# Side-chain swaps in a minibinder against SufU

This site on SufU, a zinc-dependent sulfurtransferase from Bacillus subtilis, posed a problem of mixed chemistry. Nonpolar side chains lay among charged residues and cysteine-bearing loops, so a binder had to cover greasy surface without leaving polar groups buried and unpaired.

Target sequence: MSFNANLDTLYRQVIMDHYKNPRNKGVLNDSIVVDMNNPTCGDRIRLTMKLDGDIVEDAKFEGEGCSISMASASMMTQAIKGKDIETALSMSKIFSDMMQGKEYDDSIDLGDIEALQGVSKFPARIKCATLSWKALEKGVAKEEGGN

Starting minibinder, 71 residues: GYERINRLAELFVERAKDRIHPGDLDFLREMVEVGKNDKEAADYAHSLMQLFVKDDPELRRILDEVYEEGQ

Structure prediction before any mutation:
Amino acid sequence: MSFNANLDTLYRQVIMDHYKNPRNKGVLNDSIVVDMNNPTCGDRIRLTMKLDGDIVEDAKFEGEGCSISMASASMMTQAIKGKDIETALSMSKIFSDMMQGKEYDDSIDLGDIEALQGVSKFPARIKCATLSWKALEKGVAKEEGGN
Amino acid sequence: GYERINRLAELFVERAKDRIHPGDLDFLREMVEVGKNDKEAADYAHSLMQLFVKDDPELRRILDEVYEEGQ
């Protein structure tokens, strides 16, 4: 069933805004560093994060990639700043469910991330959209393992 | 309808491929394929083309030529 045309247009505009005007683009010093790539389309991302206890104090990204991967990284870093790690990882799980077309917990405010909902129609783009979230998970795992 | 928009996207991709990031080019090609049977994919491909031409006069010229030829 087709969704409201104005809602679909709004979602596209949000994605393109994040691509054209990325939030948190850059590199943090003295931070957790994660490099990830998607060999299917050649997307590459470097996520740098600074934690204060269990709070994501700051997060920035650099990389090269398609509009979907860059917009997703912009949305993800915007959403997780100031959140505790548990909430950030819950957002990652919710996003994964969204990309699979599953029902997901809508009690957590995903902000602009909801605009990526339609990406589930494009199997190769799901990996692009997920890349930054996998970097987040890897970065959290590095800190917990002390490496 | 959207079949025409989809064909315009296909023509644009072939003429503009050297001026578009490879990942976005791959995405446009995927949307053209899905857009054969999905209006939203065809509409998205069109929106992405408009974004690429916004700050690139040569891409704008290419897109305009494709539109004229597709009429």

All structures and outcomes here were computed, so they are plausible predictions that no measurement has confirmed.

## p.His21Val, p.Asp26Tyr and p.Glu30Gly

Computed binding went up from the start with p.His21Val, p.Asp26Tyr and p.Glu30Gly. In a binder loop, Val21 touched target Cys66, where histidine had touched Gly65. Helix 2 gave up its salt bridges to target Arg125, but the new tyrosine lay against target Phe122, Ala124 and Arg125, and the binder shifted. Aromatic packing may have offset the lost charge pairing, although no swap was isolated. This design became the running best.

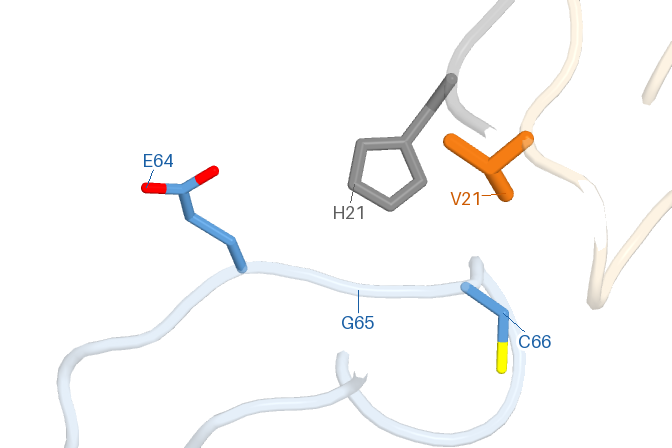
The p.His21Val swap beside target Glu64, Gly65 and Cys66, with the old side chain in gray, the new one in orange and target residues in blue. Throughout, dashed lines are the polar contacts of just the one model drawn; the description keeps to bonds found in a majority of the models.

## p.Gly30Glu

Restoring glutamate through p.Gly30Glu sent computed binding up again. Glycine had only grazed target Phe122, whereas glutamate rested against target Arg125 and formed a salt bridge with it. Binder Tyr26 lost contact with target Ala124 and Arg125. Charge pairing, perhaps aided by glutamate's greater helix propensity, probably outweighed that loss. The swap was carried forward.

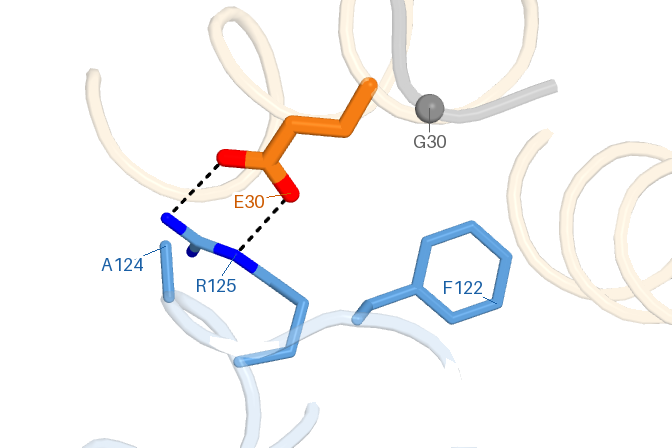
The p.Gly30Glu swap with target Phe122, Ala124 and Arg125.

## p.Val21His, p.Tyr26Asp, p.Leu48Tyr and p.Gln50Asn

With p.Val21His, p.Tyr26Asp, p.Leu48Tyr and p.Gln50Asn, computed binding went down. In helix 3, position 48 exchanged target Ile15 for Met16 and a hydrogen bond to Ser67, while position 50 lost a marginal contact with target Arg12. The histidine met target Gly65 instead of Cys66, and the aspartate traded target Cys41 for a salt bridge to Arg125. Binder Gly23 lost its backbone hydrogen bond to that arginine, so the new polar contacts may have come at the expense of existing ones. The running best stood.

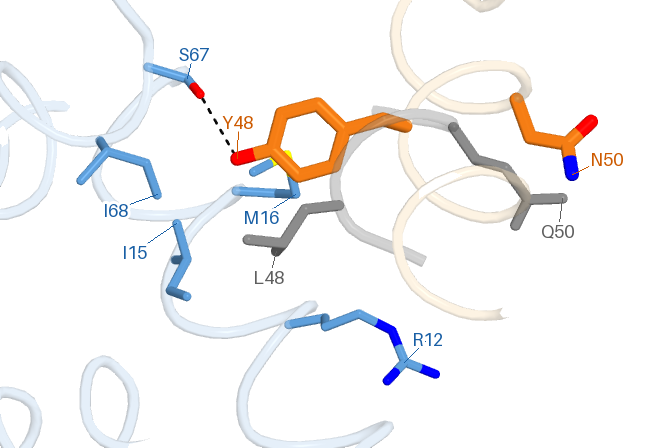
The p.Leu48Tyr and p.Gln50Asn swaps with target Arg12, Ile15, Met16 and Ser67.

## p.Val21Leu, p.Pro22Tyr, p.Phe27Thr and p.Glu30Trp

Combining p.Val21Leu, p.Pro22Tyr, p.Phe27Thr and p.Glu30Trp drove computed binding far down, and the binder could not be placed reliably. The swaps removed both the helix 2 ring that had lain against target Ile68, Phe122 and Arg125 and the glutamate paired with that arginine. Either loss, or the added bulk at positions 21 and 22, could have mattered. None was kept.

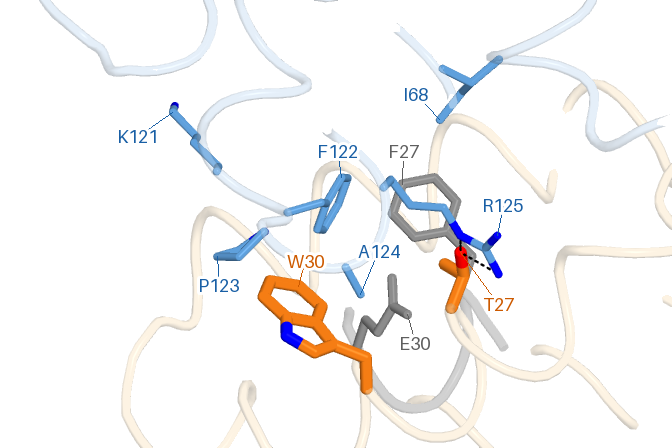
The p.Glu30Trp and p.Phe27Thr swaps near target Ile68, Phe122 and Arg125.

## p.Val21Thr, p.Tyr44Ile and p.Leu48Met

Computed binding went down sharply with p.Val21Thr, p.Tyr44Ile and p.Leu48Met, leaving no dependable bound arrangement. In the running best, Tyr44 of helix 3 had covered target Gly118 and Val119 and hydrogen-bonded to the backbone of Ala115. An isoleucine side chain cannot make that bond, though the other swaps may also have disturbed contacts with target Cys66 and Ile15. The design was dropped.

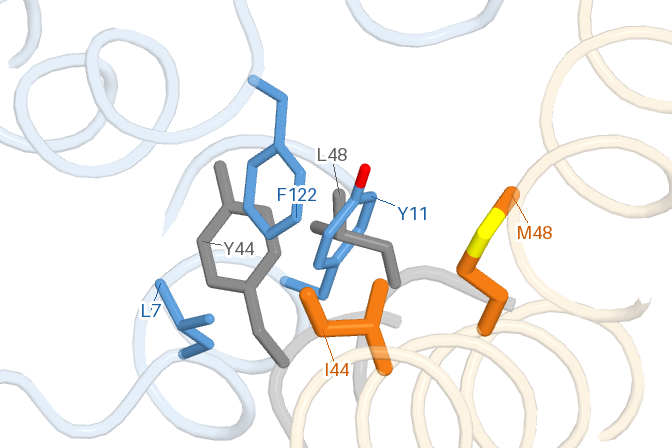
The p.Tyr44Ile and p.Leu48Met swaps near target Leu7, Tyr11 and Phe122, with the old binder overlaid on the new pose.

## p.Phe27Ile

On its own, p.Phe27Ile took computed binding far down, and the binder's position became uncertain. Isoleucine is hydrophobic, but it branches next to the backbone and lacks a flat ring. That shape probably fitted poorly where phenylalanine had met target Ile68, Phe122 and Arg125. The binder kept Phe27.

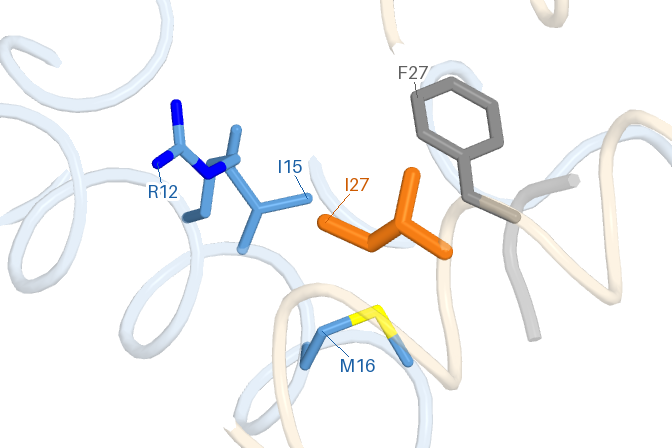
The p.Phe27Ile swap near target Arg12, Ile15 and Met16, with the old binder superposed on the new pose.

## p.Leu51Trp

The p.Leu51Trp swap also brought computed binding steeply down, with no trustworthy placement. This helix 3 leucine had rested against target Arg12 and Met16. The much larger, rigid indole may have been too bulky for that space, and leucine was retained.

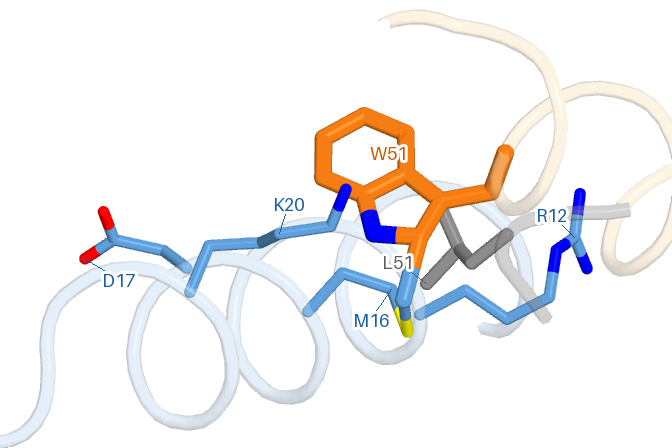
The p.Leu51Trp swap with target Arg12, Met16, Asp17 and Lys20.

## p.Pro22Trp, p.Glu40Thr and p.Leu51Tyr

Computed binding went down after p.Pro22Trp, p.Glu40Thr and p.Leu51Tyr. The tyrosine preserved leucine's contacts with target Arg12 and Met16 and added Lys20, while binder Trp22 and Thr40 made no lasting contact. Elsewhere, binder Phe27, Ser47 and Phe52 parted from target Ile68, Arg12 and Ser67, respectively. The larger ring may have loosened the surrounding fit, although its effect was not isolated. The running best was unchanged.

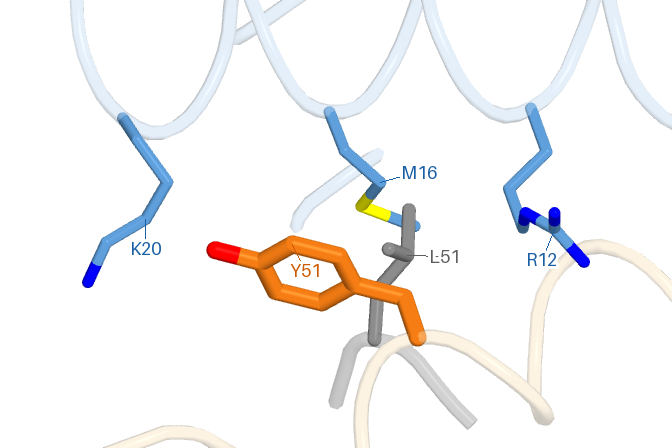
The p.Leu51Tyr swap with target Arg12, Met16 and Lys20.

## p.Asp24Gly, p.Ser47Tyr and p.Gln50Tyr

Together, p.Asp24Gly, p.Ser47Tyr and p.Gln50Tyr sent computed binding far down and left the binding mode unresolved. Asp24 in helix 2 had touched target Cys66 and hydrogen-bonded to the backbone and side chain of Ser67. Glycine removed that carboxylate, while large rings arrived on helix 3 near target Arg12. Lost anchoring and crowding were both plausible causes. The swaps were discarded.

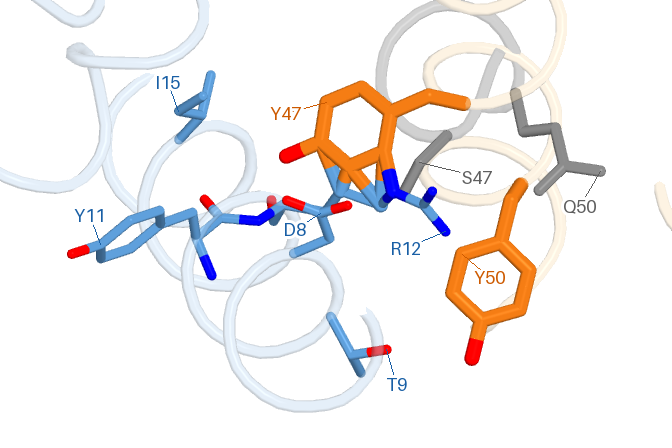
The p.Ser47Tyr and p.Gln50Tyr swaps near target Asp8, Tyr11, Arg12 and Ile15.

## p.Gly23Arg

With p.Gly23Arg, computed binding went down slightly. The helix 2 glycine had made a backbone hydrogen bond to target Arg125. Arginine instead formed salt bridges with target Asp43 and Glu64 and hydrogen-bonded to the backbone of Cys41 and Gly42. However, binder Asp24 and Glu30 lost packing against target Cys66 and Arg125, respectively, and binder Tyr44 lost its bond to target Ala115. These losses apparently just outweighed the gains, and glycine stayed.

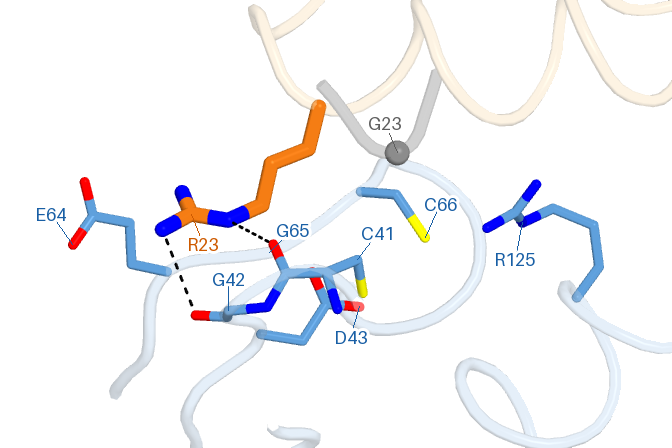
The p.Gly23Arg swap with target Cys41, Gly42, Asp43, Glu64 and Arg125.

## p.Ala41Phe

Computed binding went a long way down with p.Ala41Phe, and no credible complex emerged. The alanine methyl on helix 3 had sat against target Lys121 and Phe122. A phenyl ring probably could not fit where the proteins approached so closely, and the swap was not kept.

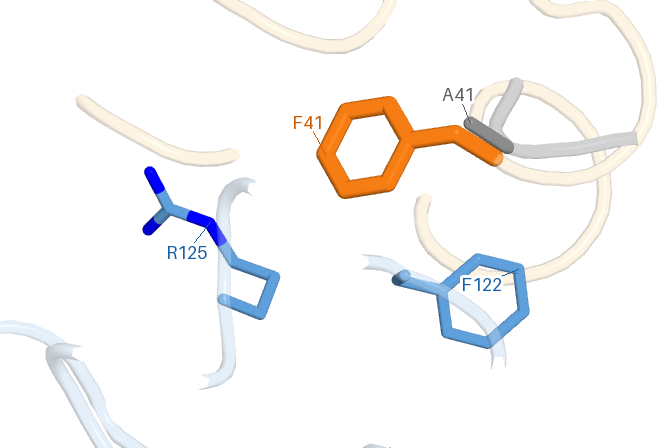
The p.Ala41Phe swap near target Phe122 and Arg125, with the old binder overlaid on the new pose.

## p.Ser47Asp

Introducing p.Ser47Asp pushed computed binding far down, with no reliable placement. The helix 3 serine had touched target Arg12, so an acid might have been expected to form a salt bridge. The contacts did not explain the result, though aspartate is costly to bury and poorly suited to the middle of a helix. Serine remained.

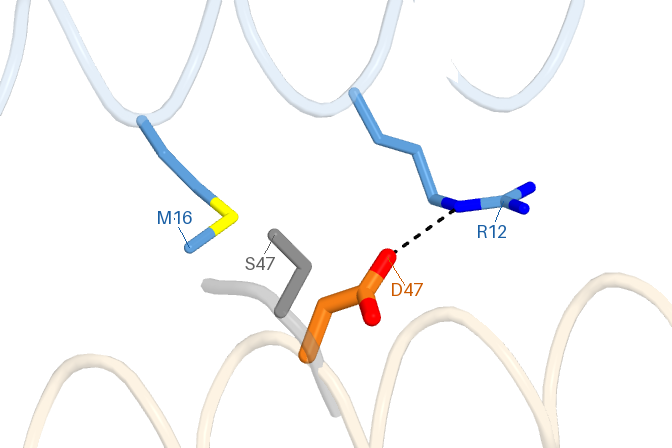
The p.Ser47Asp swap near target Arg12 and Met16, with the old binder superposed on the new pose.

## p.Val34Asn, p.Tyr44Ile and p.Ser47Lys

For p.Val34Asn, p.Tyr44Ile and p.Ser47Lys, computed binding went down steeply, and the docking became uncertain. A polar amide replaced the helix 2 valine that had touched target Phe122, the ring over target Gly118 and Val119 disappeared, and a positive charge replaced the serine beside target Arg12. Any of these could have contributed, and none was carried forward.

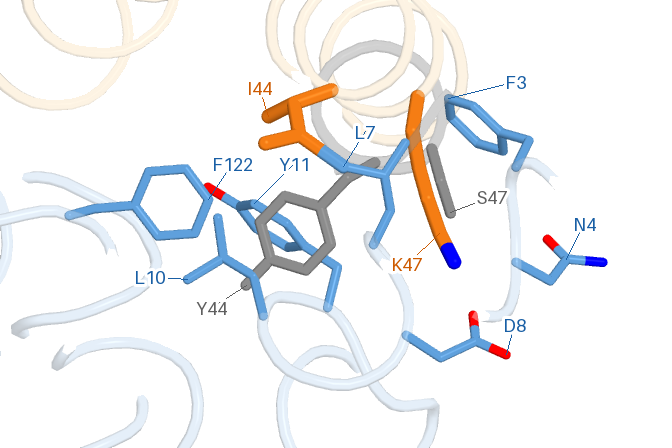
The p.Tyr44Ile and p.Ser47Lys swaps near target Phe3, Leu7, Tyr11 and Phe122, with the old binder overlaid on the new pose.

## p.Tyr26Asp, p.Phe27Ala, p.Val32Ala and p.Asn37Thr

Computed binding held about level with p.Tyr26Asp, p.Phe27Ala, p.Val32Ala and p.Asn37Thr, all in helix 2. Binder Ala27 retained target Arg125 but lost Ile68 and Phe122, while positions 32 and 37 stayed off the interface. The binder shifted, its new aspartate paired with target Arg125, and its Glu30 gained target Phe122 and a hydrogen bond to the Ala124 backbone. This rearrangement may have compensated for the missing phenyl ring. The running best was not replaced.

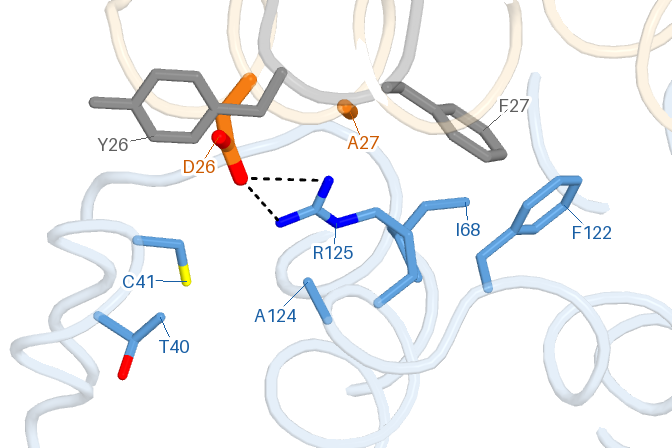
The p.Tyr26Asp and p.Phe27Ala swaps with target Cys41, Ile68, Phe122 and Arg125.

## p.Val21His, p.Leu48Tyr, p.Arg60Met and p.Val66Ile

With p.Val21His, p.Leu48Tyr, p.Arg60Met and p.Val66Ile, computed binding went up. Where leucine had touched only target Ile15, tyrosine spanned Arg12, Ile15, Met16 and Ile68 and hydrogen-bonded to Ser67. A ring tipped with a hydroxyl seemed well suited to this nonpolar patch with a polar edge. The histidine met target Gly65 as well as Cys66, and binder Tyr44 exchanged target Ala115 and Val119 for Arg12 and Phe122. The helix 4 swaps, at positions 60 and 66, made no persistent contact.

Binder His21 and Tyr48 had earlier accompanied Asp26 and Asn50 when computed binding went down, so any benefit probably depended on context. All four swaps entered the running best.

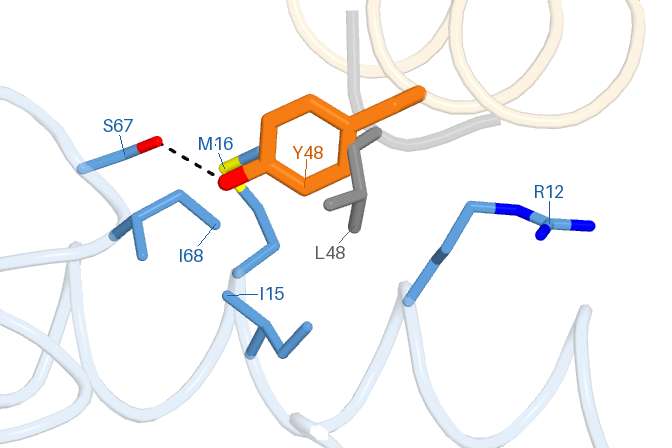
The p.Leu48Tyr swap with target Arg12, Ile15, Met16, Ser67 and Ile68.

## p.Tyr2Asp, p.Tyr26Asp, p.Ala45Met and p.Gln50Asn

The combination of p.Tyr2Asp, p.Tyr26Asp, p.Ala45Met and p.Gln50Asn took computed binding far down. Binder Tyr26 had only brushed target Thr40 and Arg125. Aspartate formed a salt bridge with that arginine, but binder Gly23 again lost its hydrogen bond to it. In helix 3, methionine lost alanine's contact with target Phe122, perhaps for lack of room. Binder positions 2 and 50 stayed off the interface. No single cause could be assigned, and the design was set aside.

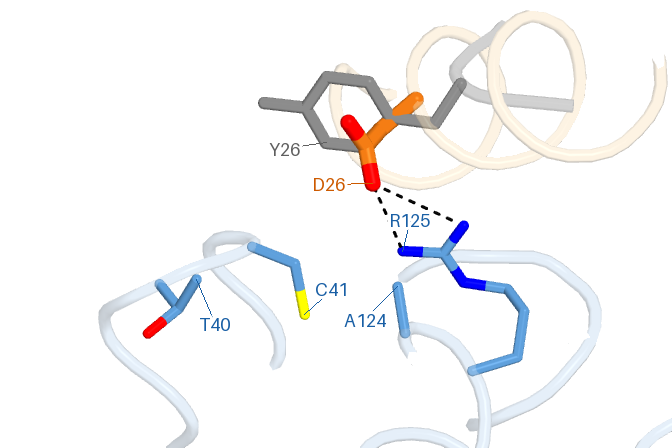
The p.Tyr26Asp swap with target Thr40, Cys41, Ala124 and Arg125.

## p.Phe27Gly, p.Ser47Thr, p.Tyr48Met and p.Glu68Arg

Computed binding went sharply down with p.Phe27Gly, p.Ser47Thr, p.Tyr48Met and p.Glu68Arg, and the binder had no well-defined position. The rings that had met target Ile68 were gone, along with the hydroxyl bonded to target Ser67, and glycine may have weakened helix 2. These seemed likelier causes than the helix 4 swap outside the interface, though threonine near target Arg12 could also have contributed. The running best stood.

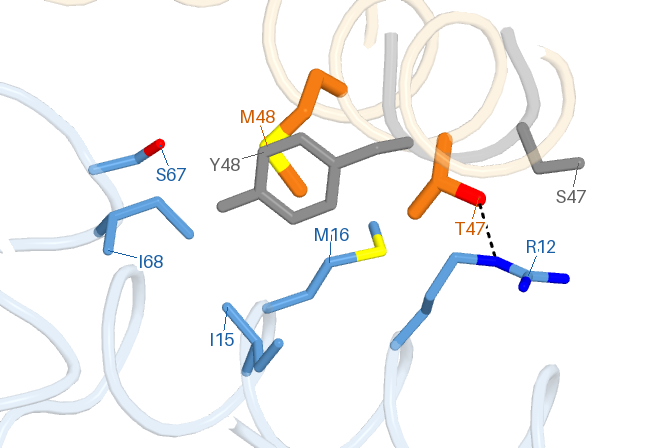
The p.Tyr48Met and p.Ser47Thr swaps with target Arg12, Met16, Ser67 and Ile68.

## p.Gly1Ser, p.Tyr26Asp, p.Tyr48Leu and p.Met60Gln

After p.Gly1Ser, p.Tyr26Asp, p.Tyr48Leu and p.Met60Gln, computed binding went far down, with no dependable complex. Leucine could not supply tyrosine's hydrogen bond to target Ser67, and binder positions 1 and 60 had been outside the interface. Yet the starting binder had formed an interface with Asp26 and Leu48, so the contacts explained this result only partly. The swaps were not kept.

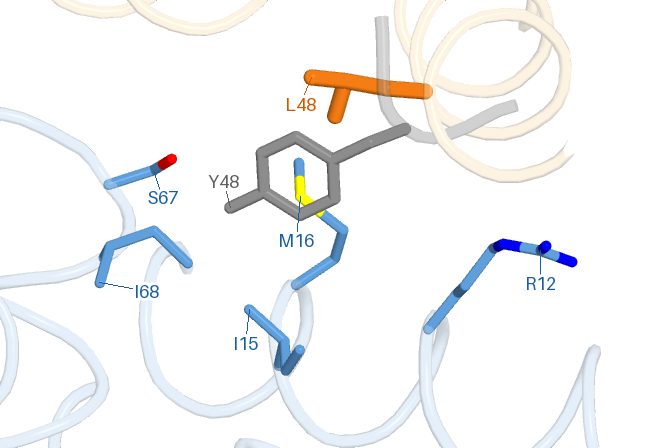
The p.Tyr48Leu swap with target Arg12, Ile15, Met16, Ser67 and Ile68.

## The overall best: p.Asp26Tyr, p.Leu48Tyr, p.Arg60Met and p.Val66Ile

Computed binding went far up between the start and the overall best design, whose interface was predicted with confidence. It carried these four net swaps, since binder positions 21 and 30 had returned to their original residues.

Final sequence: GYERINRLAELFVERAKDRIHPGDLYFLREMVEVGKNDKEAADYAHSYMQLFVKDDPELMRILDEIYEEGQ

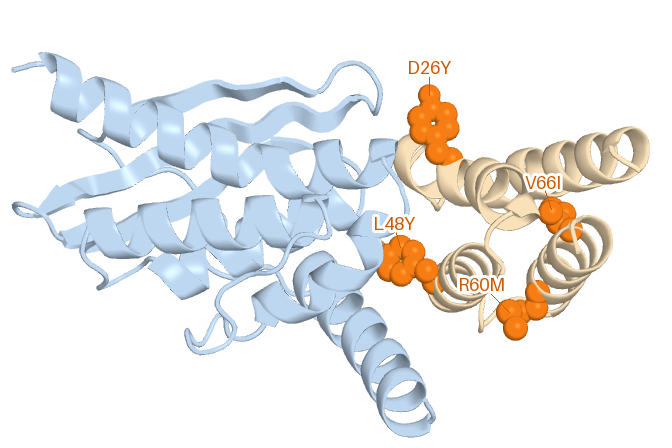
The whole final complex, with the target in pale blue, the binder in pale orange and side chains that differ from the start as orange spheres.

## What the predictions favored

Along binder helix 2, the predictions favored Asp24 hydrogen-bonded to target Ser67, with binder Glu30 and the Gly23 backbone engaging target Arg125. Binder Phe27, Val34, Tyr44 and the small Ala41 and Ala45 surrounded target Phe122. On helix 3, Tyr48 linked the patch around target Ile15 and Met16 to Ser67, flanked by the binder's small, neutral Ser47 and nonpolar Leu51 and Phe52. Binder His21 covered target Gly65 and Cys66. Support was firmest for binder Gly23, Phe27, Glu30, Ala41, Ser47 and Leu51, each tested by a single swap.

In the binder, the predictions disfavored isoleucine at position 27, large rings at 41 or 51, and aspartate at 47. Alanine at 27 was tolerated in one combination, and no design that restored Asp26 raised computed binding. Added salt bridges brought no predicted gain when established contacts around target Arg125 were lost along with them.